# Reading a nanobody interface, swap by swap

The target is a polymerase nucleotidyl transferase domain-containing protein from Bacteroidota: MLDREQILNYLSANKAYFTSKYYVDKIGITGSFSRGDYTKNSDIDIVVFFNKEAKNNRIFRLYINLQEELEKHFHRNIDIIVNGKVLPAFQDKVLKETQYV

The binder starts as this nanobody: QVQLVESGGGPVEAGGSLRLSCAASGRTDSIKAFAWFRQAPGKEREFLSVLIWRVELTSIADSVKGRFTMSRDPAKITVYLQMNGLKPEDTAVYYCAALSRGVRGSYYDPETYYDWGQGTQVTVSS

A model of the two together, with the target as the first chain:
């Protein structure tokens, strides 16, 4: 079963790649994989900060392409949460639970 | 199941503005994205815009970029399409669609979406 450490190790090992290809400043996990209460069917919740080189008109495509690449790798639904664009009801929980690599 | 109800359509003079609304109800906790499409008589549904619900990221079709914008009200589980500088060519039935988590496919393709509203007519007179 996919576990928290497998996700963190992959993100850590590929952080330079995500920075170069997707303009990622910070990347981490949140949600059930960060808390440890995930199941076999849990979505993977990824938190991303894009750097300033990611212009606003590119962010939608960067978001989609990063999501698709991670879904292909992990064979799981990926929810990417972009910092500053979280629904208010989730903001405090997301920030508190996030573990960056 | 998600129910979608569009409103805000109607007649408008060229150069005018309209704001369309799409209110979602039912099993809304699984909605990943909302999209607006339109269909003119005898034509296929045309993609206009998509909004990723959790992060409010949007993409707008080039044909309406600069004139149309999409936004949300999370408290009402509602998305909007603000349409400015309307032209007779914008005359169509406008549809709201929703995409649930787990569904794969292009956000731009109407066949990716399983939940649709009944549509609202926009008629732009010269």
């Amino acid at each position: 079963m996919l576990d928290r450490e497998q996700i963190l190790n992959y993100l850590s090992a590929n952080k330079a790649y995500f920075t170069s290809k997707y303009y990622v400043d910070k990347i981490g996990i949140t949600g059930s994989f960060s808390r440890g209460d995930y199941t076999k069917n849990s979505d993977i919740d990824i938190v991303v900060f894009f750097n300033k080189e990611a212009k606003n008109n590119r962010i939608f495509r960067l978001y989609i392409n990063l999501q698709e690449e991670l879904e292909k790798h992990f064979h799981r639904n990926i929810d990417i949460i972009v910092n500053g664009k979280v629904l208010p009801a989730f903001q405090d929980k997301v920030l508190k639970e996030t573990q960056y690599v | 199941q998600v129910q979608l109800v569009e409103s805000g359509g109607g007649p408008v003079e060229a150069g005018g503005s309209l704001r369309l609304s799409c209110a979602a109800s039912g099993r809304t906790d699984s909605i990943k994205a909302f999209a607006w499409f339109r269909q003119a008589p005898g034509k296929e549904r045309e993609f206009l815009s998509v909004l990723i619900w959790r992060v409010e990221l949007t993409s707008i079709a080039d044909s309406v970029k600069g004139r149309f914008t999409m936004s949300r009200d999370p408290a009402k589980i509602t998305v909007y399409l603000q349409m400015n500088g309307l032209k007779p060519e914008d005359t169509a039935v406008y549809y709201c669609a929703a995409l649930s988590r787990g569904v794969r496919g292009s956000y731009y393709d109407p066949e990716t979406y399983y939940d649709w509203g009944q549509g609202t007519q926009v008629t732009v007179s010269s």

The target site includes a helical face (Ile59, Phe60, Tyr63, Ile64, Glu71), strands bearing acidic Asp45 and Asp79 and nonpolar Ile81 and Val82, and loops with Asp43, Asn77 and Leu87. Numbering is sequential along each chain.

Every structure and outcome here comes from computation, with no binding measured. Swaps are always in the binder, and each trial is compared with the baseline, the best design so far. Swaps are carried forward only where stated.

## 1. R54K + L57F + R104S

Binder Arg54 forms salt bridges with target Asp45 and Asp79, Leu57 rests on target Ile59, Phe60 and Tyr63, and Arg104 pairs with target Glu71. What does replacing them do?

It is expected to hurt greatly, leaving no reliable pose. Lost charge pairing or crowding by phenylalanine could be responsible.

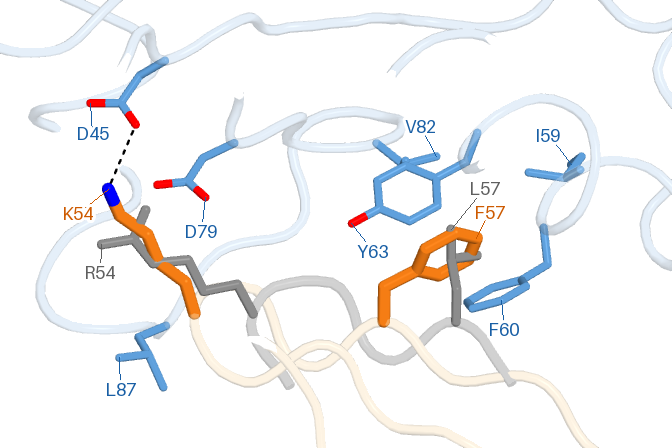
L57F + R54K near target Asp45, Phe60, Tyr63 and Asp79, with old side chains gray, new ones orange and target residues blue. Each close-up shows one of several predicted models, with close polar atoms joined by dashes; some don't hold up in repeat predictions, and the text doesn't count them.

## 2. K32R + D109S

In CDR1, Lys32 grazes target Gln67, while CDR3's Asp109 has no steady partner. How do these swaps fare?

The modelled interaction gets stronger, and both enter the baseline. Arg32 forms salt bridges with target Glu71 and Asp79 and hydrogen-bonds to the target's Ile78 backbone, while binder Arg104 loses its salt bridge. Arginine's broad charged tip probably explains the gain, though neither swap is tested alone.

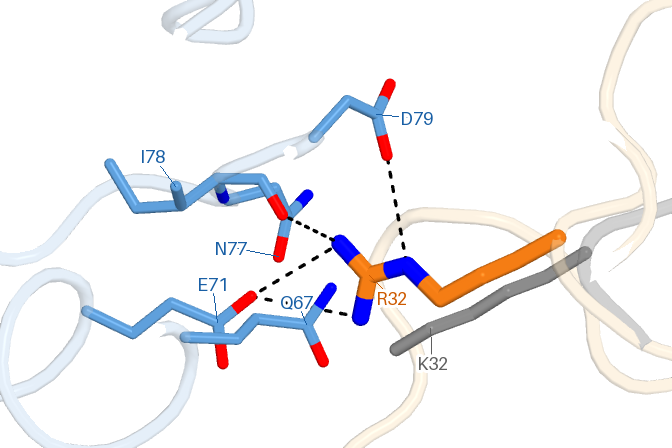
K32R near target Gln67, Glu71, Ile78 and Asp79.

## 3. V50W + R54H + S59D

CDR2's Val50 and Ser59 lie against target Phe60, and Arg54 now only brushes the target around Asp79 and Leu87. What follows from these swaps?

A much weaker binder is expected, with no dependable placement. Tryptophan may crowd the target's ring, and aspartate puts a charge beside it.

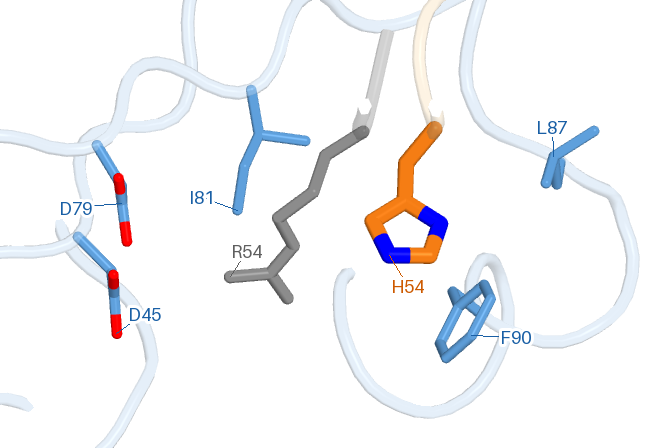
R54H near target Asp45, Asp79, Ile81 and Leu87.

## 4. V55D + L57Q

In CDR2, Val55 contacts target Tyr63, Ile81, Val82 and Lys85, and Leu57 contacts target Ile59, Tyr63 and Lys85. How do polar replacements fare?

They are predicted to be very harmful, and the pose becomes uncertain. This largely nonpolar patch probably cannot repay polar groups for the water they shed.

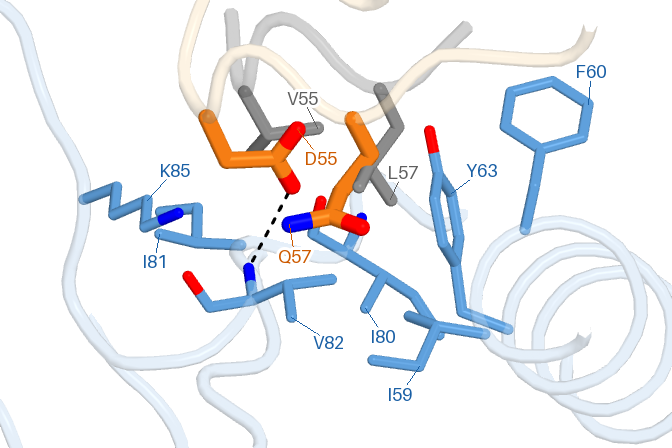
V55D + L57Q near target Ile59, Tyr63, Ile81 and Val82.

## 5. R54Y + G102A

Binder Arg54 lightly touches target residues including Asp45 and Asp79, and Gly102 skims target Asn77. Do tyrosine and alanine help or hurt?

They are expected to hurt. Tyr54 leans on target Leu87 and Phe90, with a backbone hydrogen bond to the former. However, binder Arg32 loses its bond to target Ile78 and Val55 loses some packing, suggesting that the new contacts come at the expense of the existing fit.

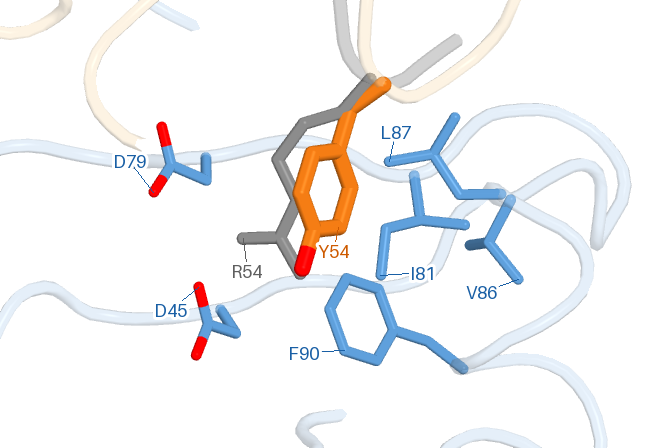
R54Y near target Asp45, Asp79, Leu87 and Phe90.

## 6. S59W + R101N

Binder Ser59 meets target Phe60, and CDR3's Arg101 forms salt bridges with target Asp43 and Asp79. What happens when both change?

The modelled interaction gets weaker. Trp59 still meets target Phe60, but Asn101 settles against target Asn77 without the salt bridges. The missing positive charge is the likely cost.

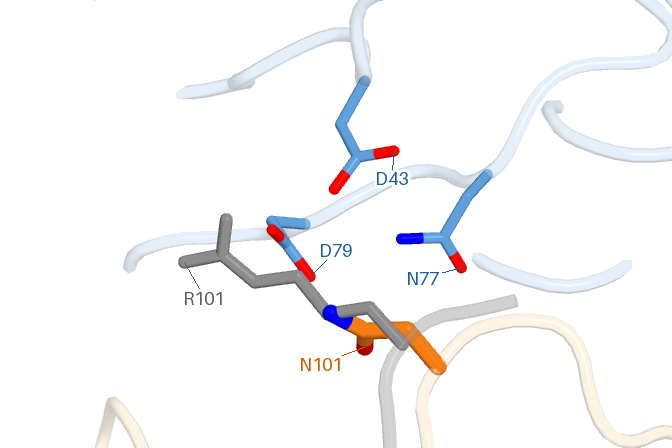
R101N near target Asp43, Asn77 and Asp79.

## 7. I52P + L57I + R101K

Binder Ile52 sits on target Phe60 and Tyr63, Leu57 shares that helix, and Arg101 pairs with target Asp43 and Asp79. What do these swaps bring?

The set is predicted to be harmful. Pro52 and Ile57 stay on the helix, but Lys101 pairs only with target Asp43. Lysine may be less able to span the acids, and proline may strain CDR2.

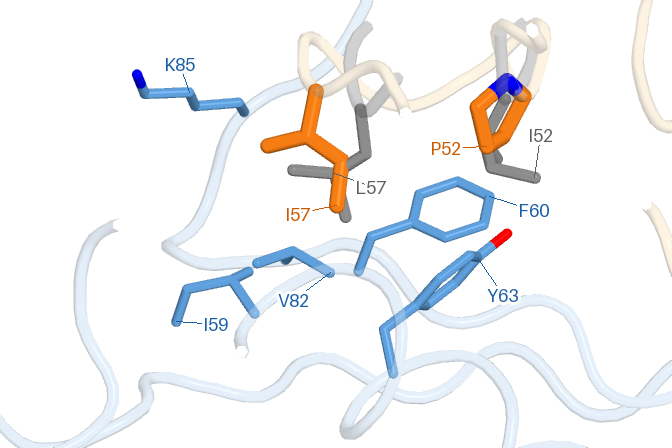
L57I + I52P near target Ile59, Phe60 and Tyr63.

## 8. L99K + S100P + G102S

CDR3's Leu99 and Ser100 make no lasting target contact, and Gly102 just reaches target Asn77. Does changing them matter?

The swaps are expected to help and join the baseline. They add no contacts themselves, but binder Arg104 now rests on target Glu71 and hydrogen-bonds to target Asn77. A better-shaped loop is one possible reason.

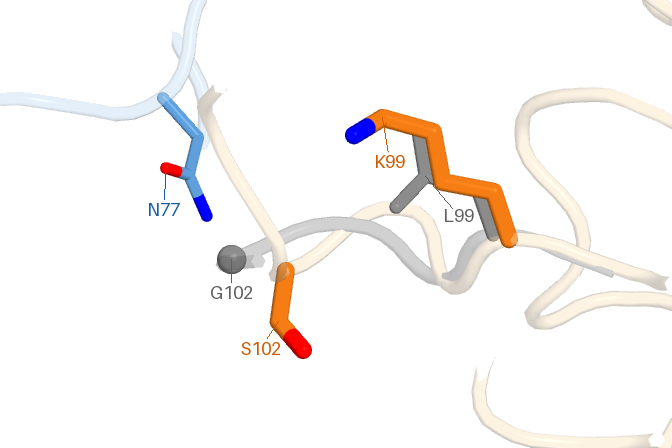
G102S + L99K with target Asn77.

## 9. R32K + V55R

Binder Arg32 holds target Glu71 and the Ile78 backbone, while Val55 nestles among target Tyr63, Ile81, Val82 and Lys85. How does this pair fare?

The modelled interaction gets far weaker, with no settled pose. Lysine at 32 allowed a pose at the start, so suspicion falls mainly on the long, charged Arg55.

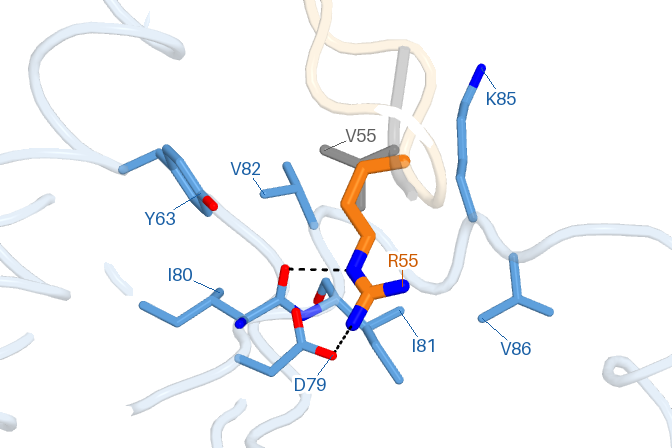
V55R near target Tyr63, Ile81, Val82 and Lys85.

## 10. T58L + R101F + Y108S

Binder Thr58 grazes target Phe60, Tyr108 lies against that ring, and Arg101 pairs with target Asp43 and Asp79. What is the effect of swapping them?

They are expected to hurt badly, and the binder cannot be placed reliably. Phenylalanine cannot form salt bridges, and serine probably gives up the aromatic packing.

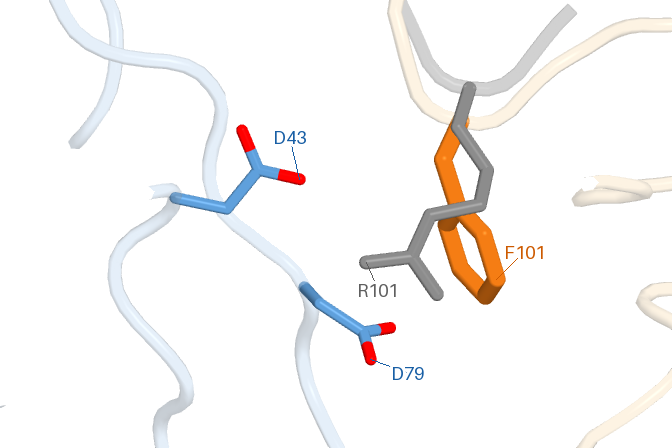
R101F near target Asp43 and Asp79.

## 11. R54I + R104G + Y107F

Binder Arg54 again pairs with target Asp45 and Asp79, and Arg104 contacts target Glu71 and Asn77. Binder Tyr107 covers target Ile64 and hydrogen-bonds to target Gln67. How do less polar residues do?

This is expected to be a far weaker binder, lacking a clear pose. Each swap removes a polar group that engaged the target, so any could contribute.

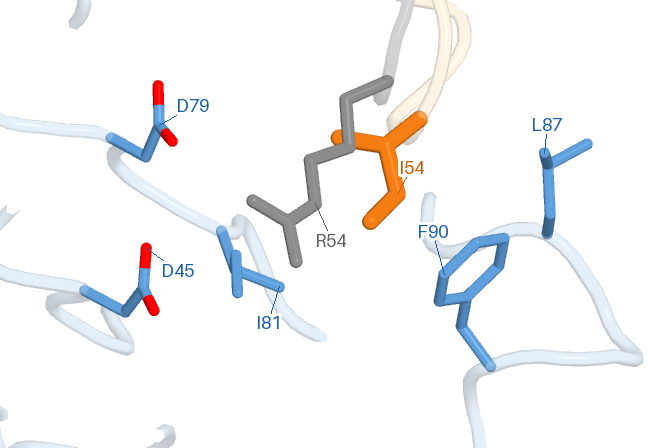
R54I near target Asp45, Asp79 and Ile81.

## 12. R32P + T58G

Binder Arg32 engages target Glu71 and Ile78, whereas Thr58 only skims target Phe60. What do proline and glycine do?

They are predicted to be very harmful. Gly58 keeps the light touch, but Pro32 has no steady partner, and binder Val55 leaves target Val82. Losing arginine's salt bridge and hydrogen bond seems the main cause.

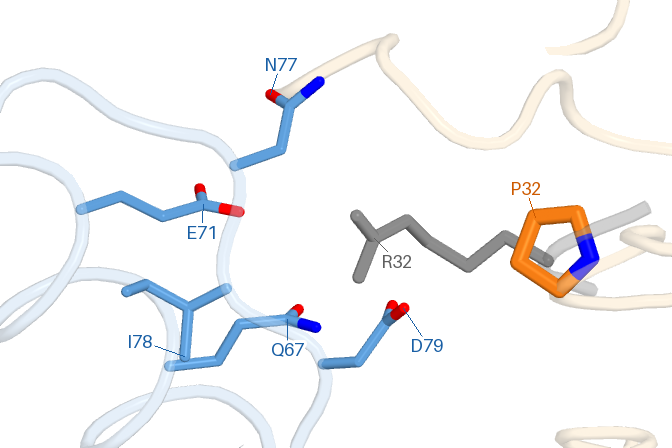
R32P near target Glu71, Ile78 and Asp79.

## 13. V103N + Y108F

In CDR3, Val103 has no regular target contact and Tyr108 touches target Phe60. Which way does this trial go?

It is predicted to be helpful, and both swaps are kept. Asn103 remains unengaged, while Phe108 spreads across target Phe60, Arg61 and Ile64. Without its hydroxyl the ring may sit more snugly, although Asn103 could also contribute.

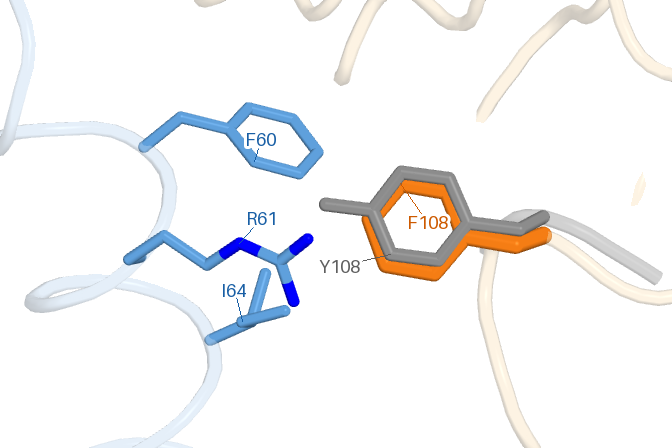
Y108F near target Phe60, Arg61 and Ile64.

## 14. V55Q + R104V + Y107N

Binder Val55 occupies the patch around target Ile81, Arg104 meets target Glu71, Arg76 and Asn77, and Tyr107 meets target Ile64 and Gln67. What results from these swaps?

The modelled interaction gets much weaker, and no trustworthy pose emerges. The amides probably suit nonpolar surfaces poorly, and valine's side chain cannot hydrogen-bond.

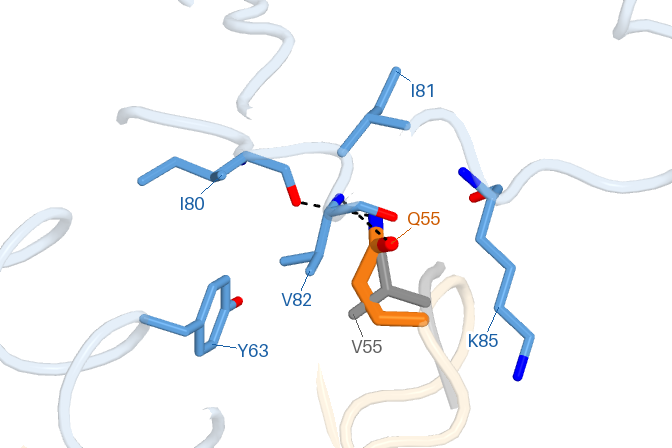
V55Q near target Tyr63, Ile81 and Val82.

## 15. I52Y + L57E + S102T

Binder Ile52 and Leu57 both touch target Tyr63, and Ser102 brushes target Asn77. How do the replacements compare?

They are expected to hurt severely, leaving the placement unresolved. Tyrosine may be too bulky, and glutamate brings charge to a nonpolar helix face.

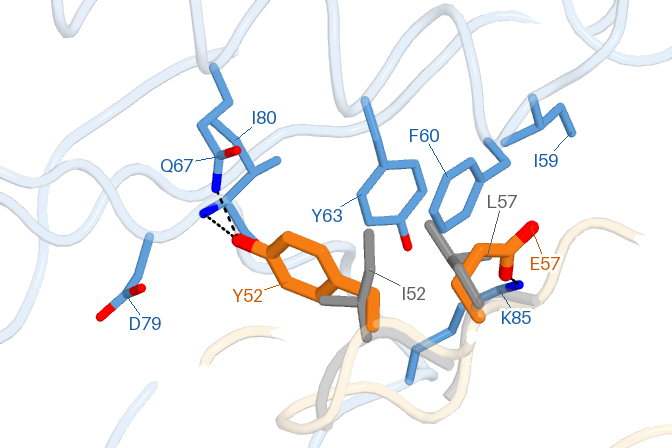
I52Y + L57E near target Ile59, Phe60, Tyr63 and Lys85.

## 16. L57D + R101K

Binder Leu57 contacts target Ile59, Tyr63 and Lys85, while Arg101 pairs with target Asp43 and Asp79. What do aspartate and lysine offer?

A much weaker binder is expected, with an uncertain pose. Lys101 still allowed a pose in trial 7, which points toward Asp57 and lost hydrophobic packing.

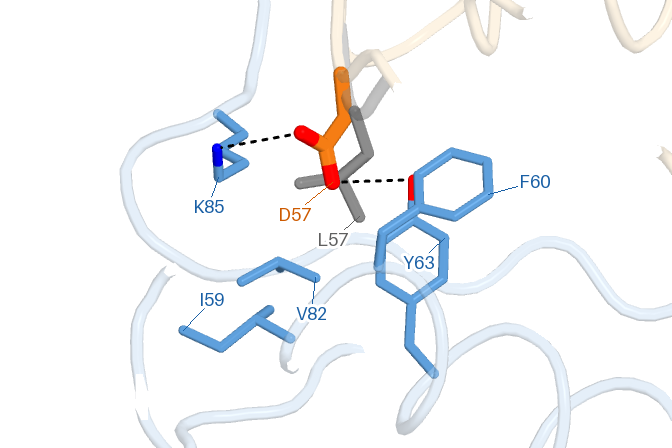
L57D near target Ile59, Tyr63 and Lys85.

## 17. R54G + R104P + Y107R

Binder Arg54 pairs with target Asp45 and Asp79, Arg104 bonds to target Asn77, and Tyr107 contacts target Ile64 and Gln67. What happens on replacing them?

The combination is predicted to be very harmful, yielding no convincing pose. As in trial 11, several interactions probably vanish together, and their shares cannot be separated.

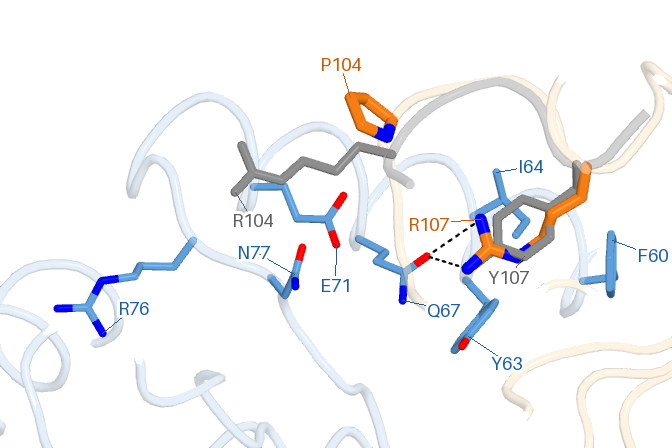
Y107R + R104P near target Ile64, Gln67, Glu71 and Asn77.

## 18. R101E + F108I

Binder Arg101 faces target Asp43 and Asp79, and Phe108 covers target Phe60, Arg61 and Ile64. How does the interface respond?

The modelled interaction gets far weaker. Glu101 lies near target Asp79, which likely repels it. Ile108 has no steady contact, and binder Arg32 loses its bonds to target Glu71 and Ile78.

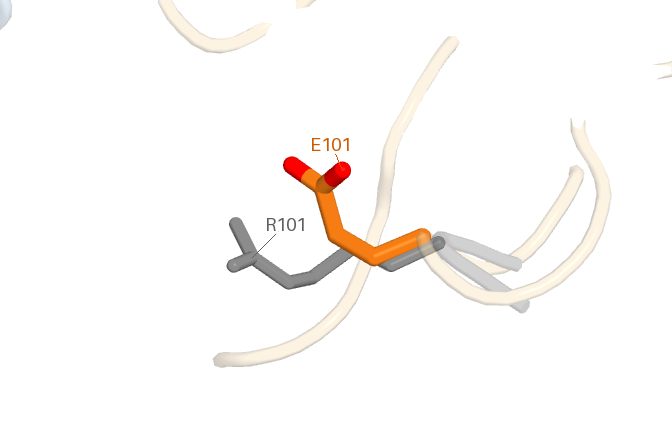
R101E, with the old binder laid onto the new pose and no target residue close enough to draw.

## 19. F34L + E56G + Y114S

Phe34 in CDR1, Glu56 in CDR2 and Tyr114 in CDR3 all lack steady target contacts. Does swapping them make a difference?

The swaps are expected to help and are carried forward. None engages the target, and binder Val55 stops touching target Lys85. The contacts do not explain this gain.

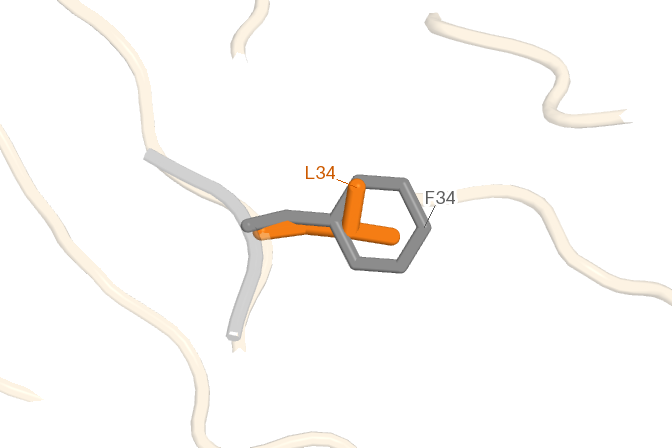
F34L, with no target residue close enough to draw.

## What this target wants from a binder

The best design combines K32R + F34L + E56G + L99K + S100P + G102S + V103N + Y108F + D109S + Y114S. Its interface is confidently modelled, and it is expected to be a much stronger binder than the start.

Its sequence is: QVQLVESGGGPVEAGGSLRLSCAASGRTDSIRALAWFRQAPGKEREFLSVLIWRVGLTSIADSVKGRFTMSRDPAKITVYLQMNGLKPEDTAVYYCAAKPRSNRGSYFSPETYSDWGQGTQVTVSS

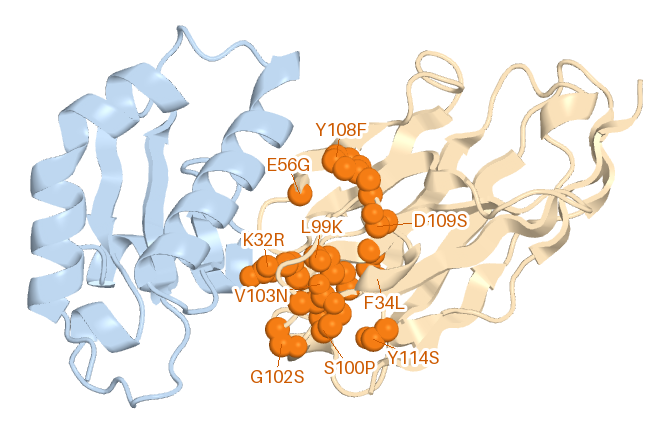
The final complex, with the target pale blue, the binder pale orange and side chains that differ from the start as orange spheres.

The predictions favor arginines at binder positions 32, 54 and 101, paired with the target's acids, and at 104, bonding to target Asn77. They also favor aliphatic residues at binder positions 50, 52, 55 and 57 against the target's nonpolar surface, with binder Tyr107 and Phe108 laying rings on its helix.

They disfavor polar or charged residues at binder positions 55 and 57, replacing those arginines, and removing the rings at 107 and 108. Swaps outside the contact surface can also be favorable. Because every trial combines swaps, each single-position preference remains an inference.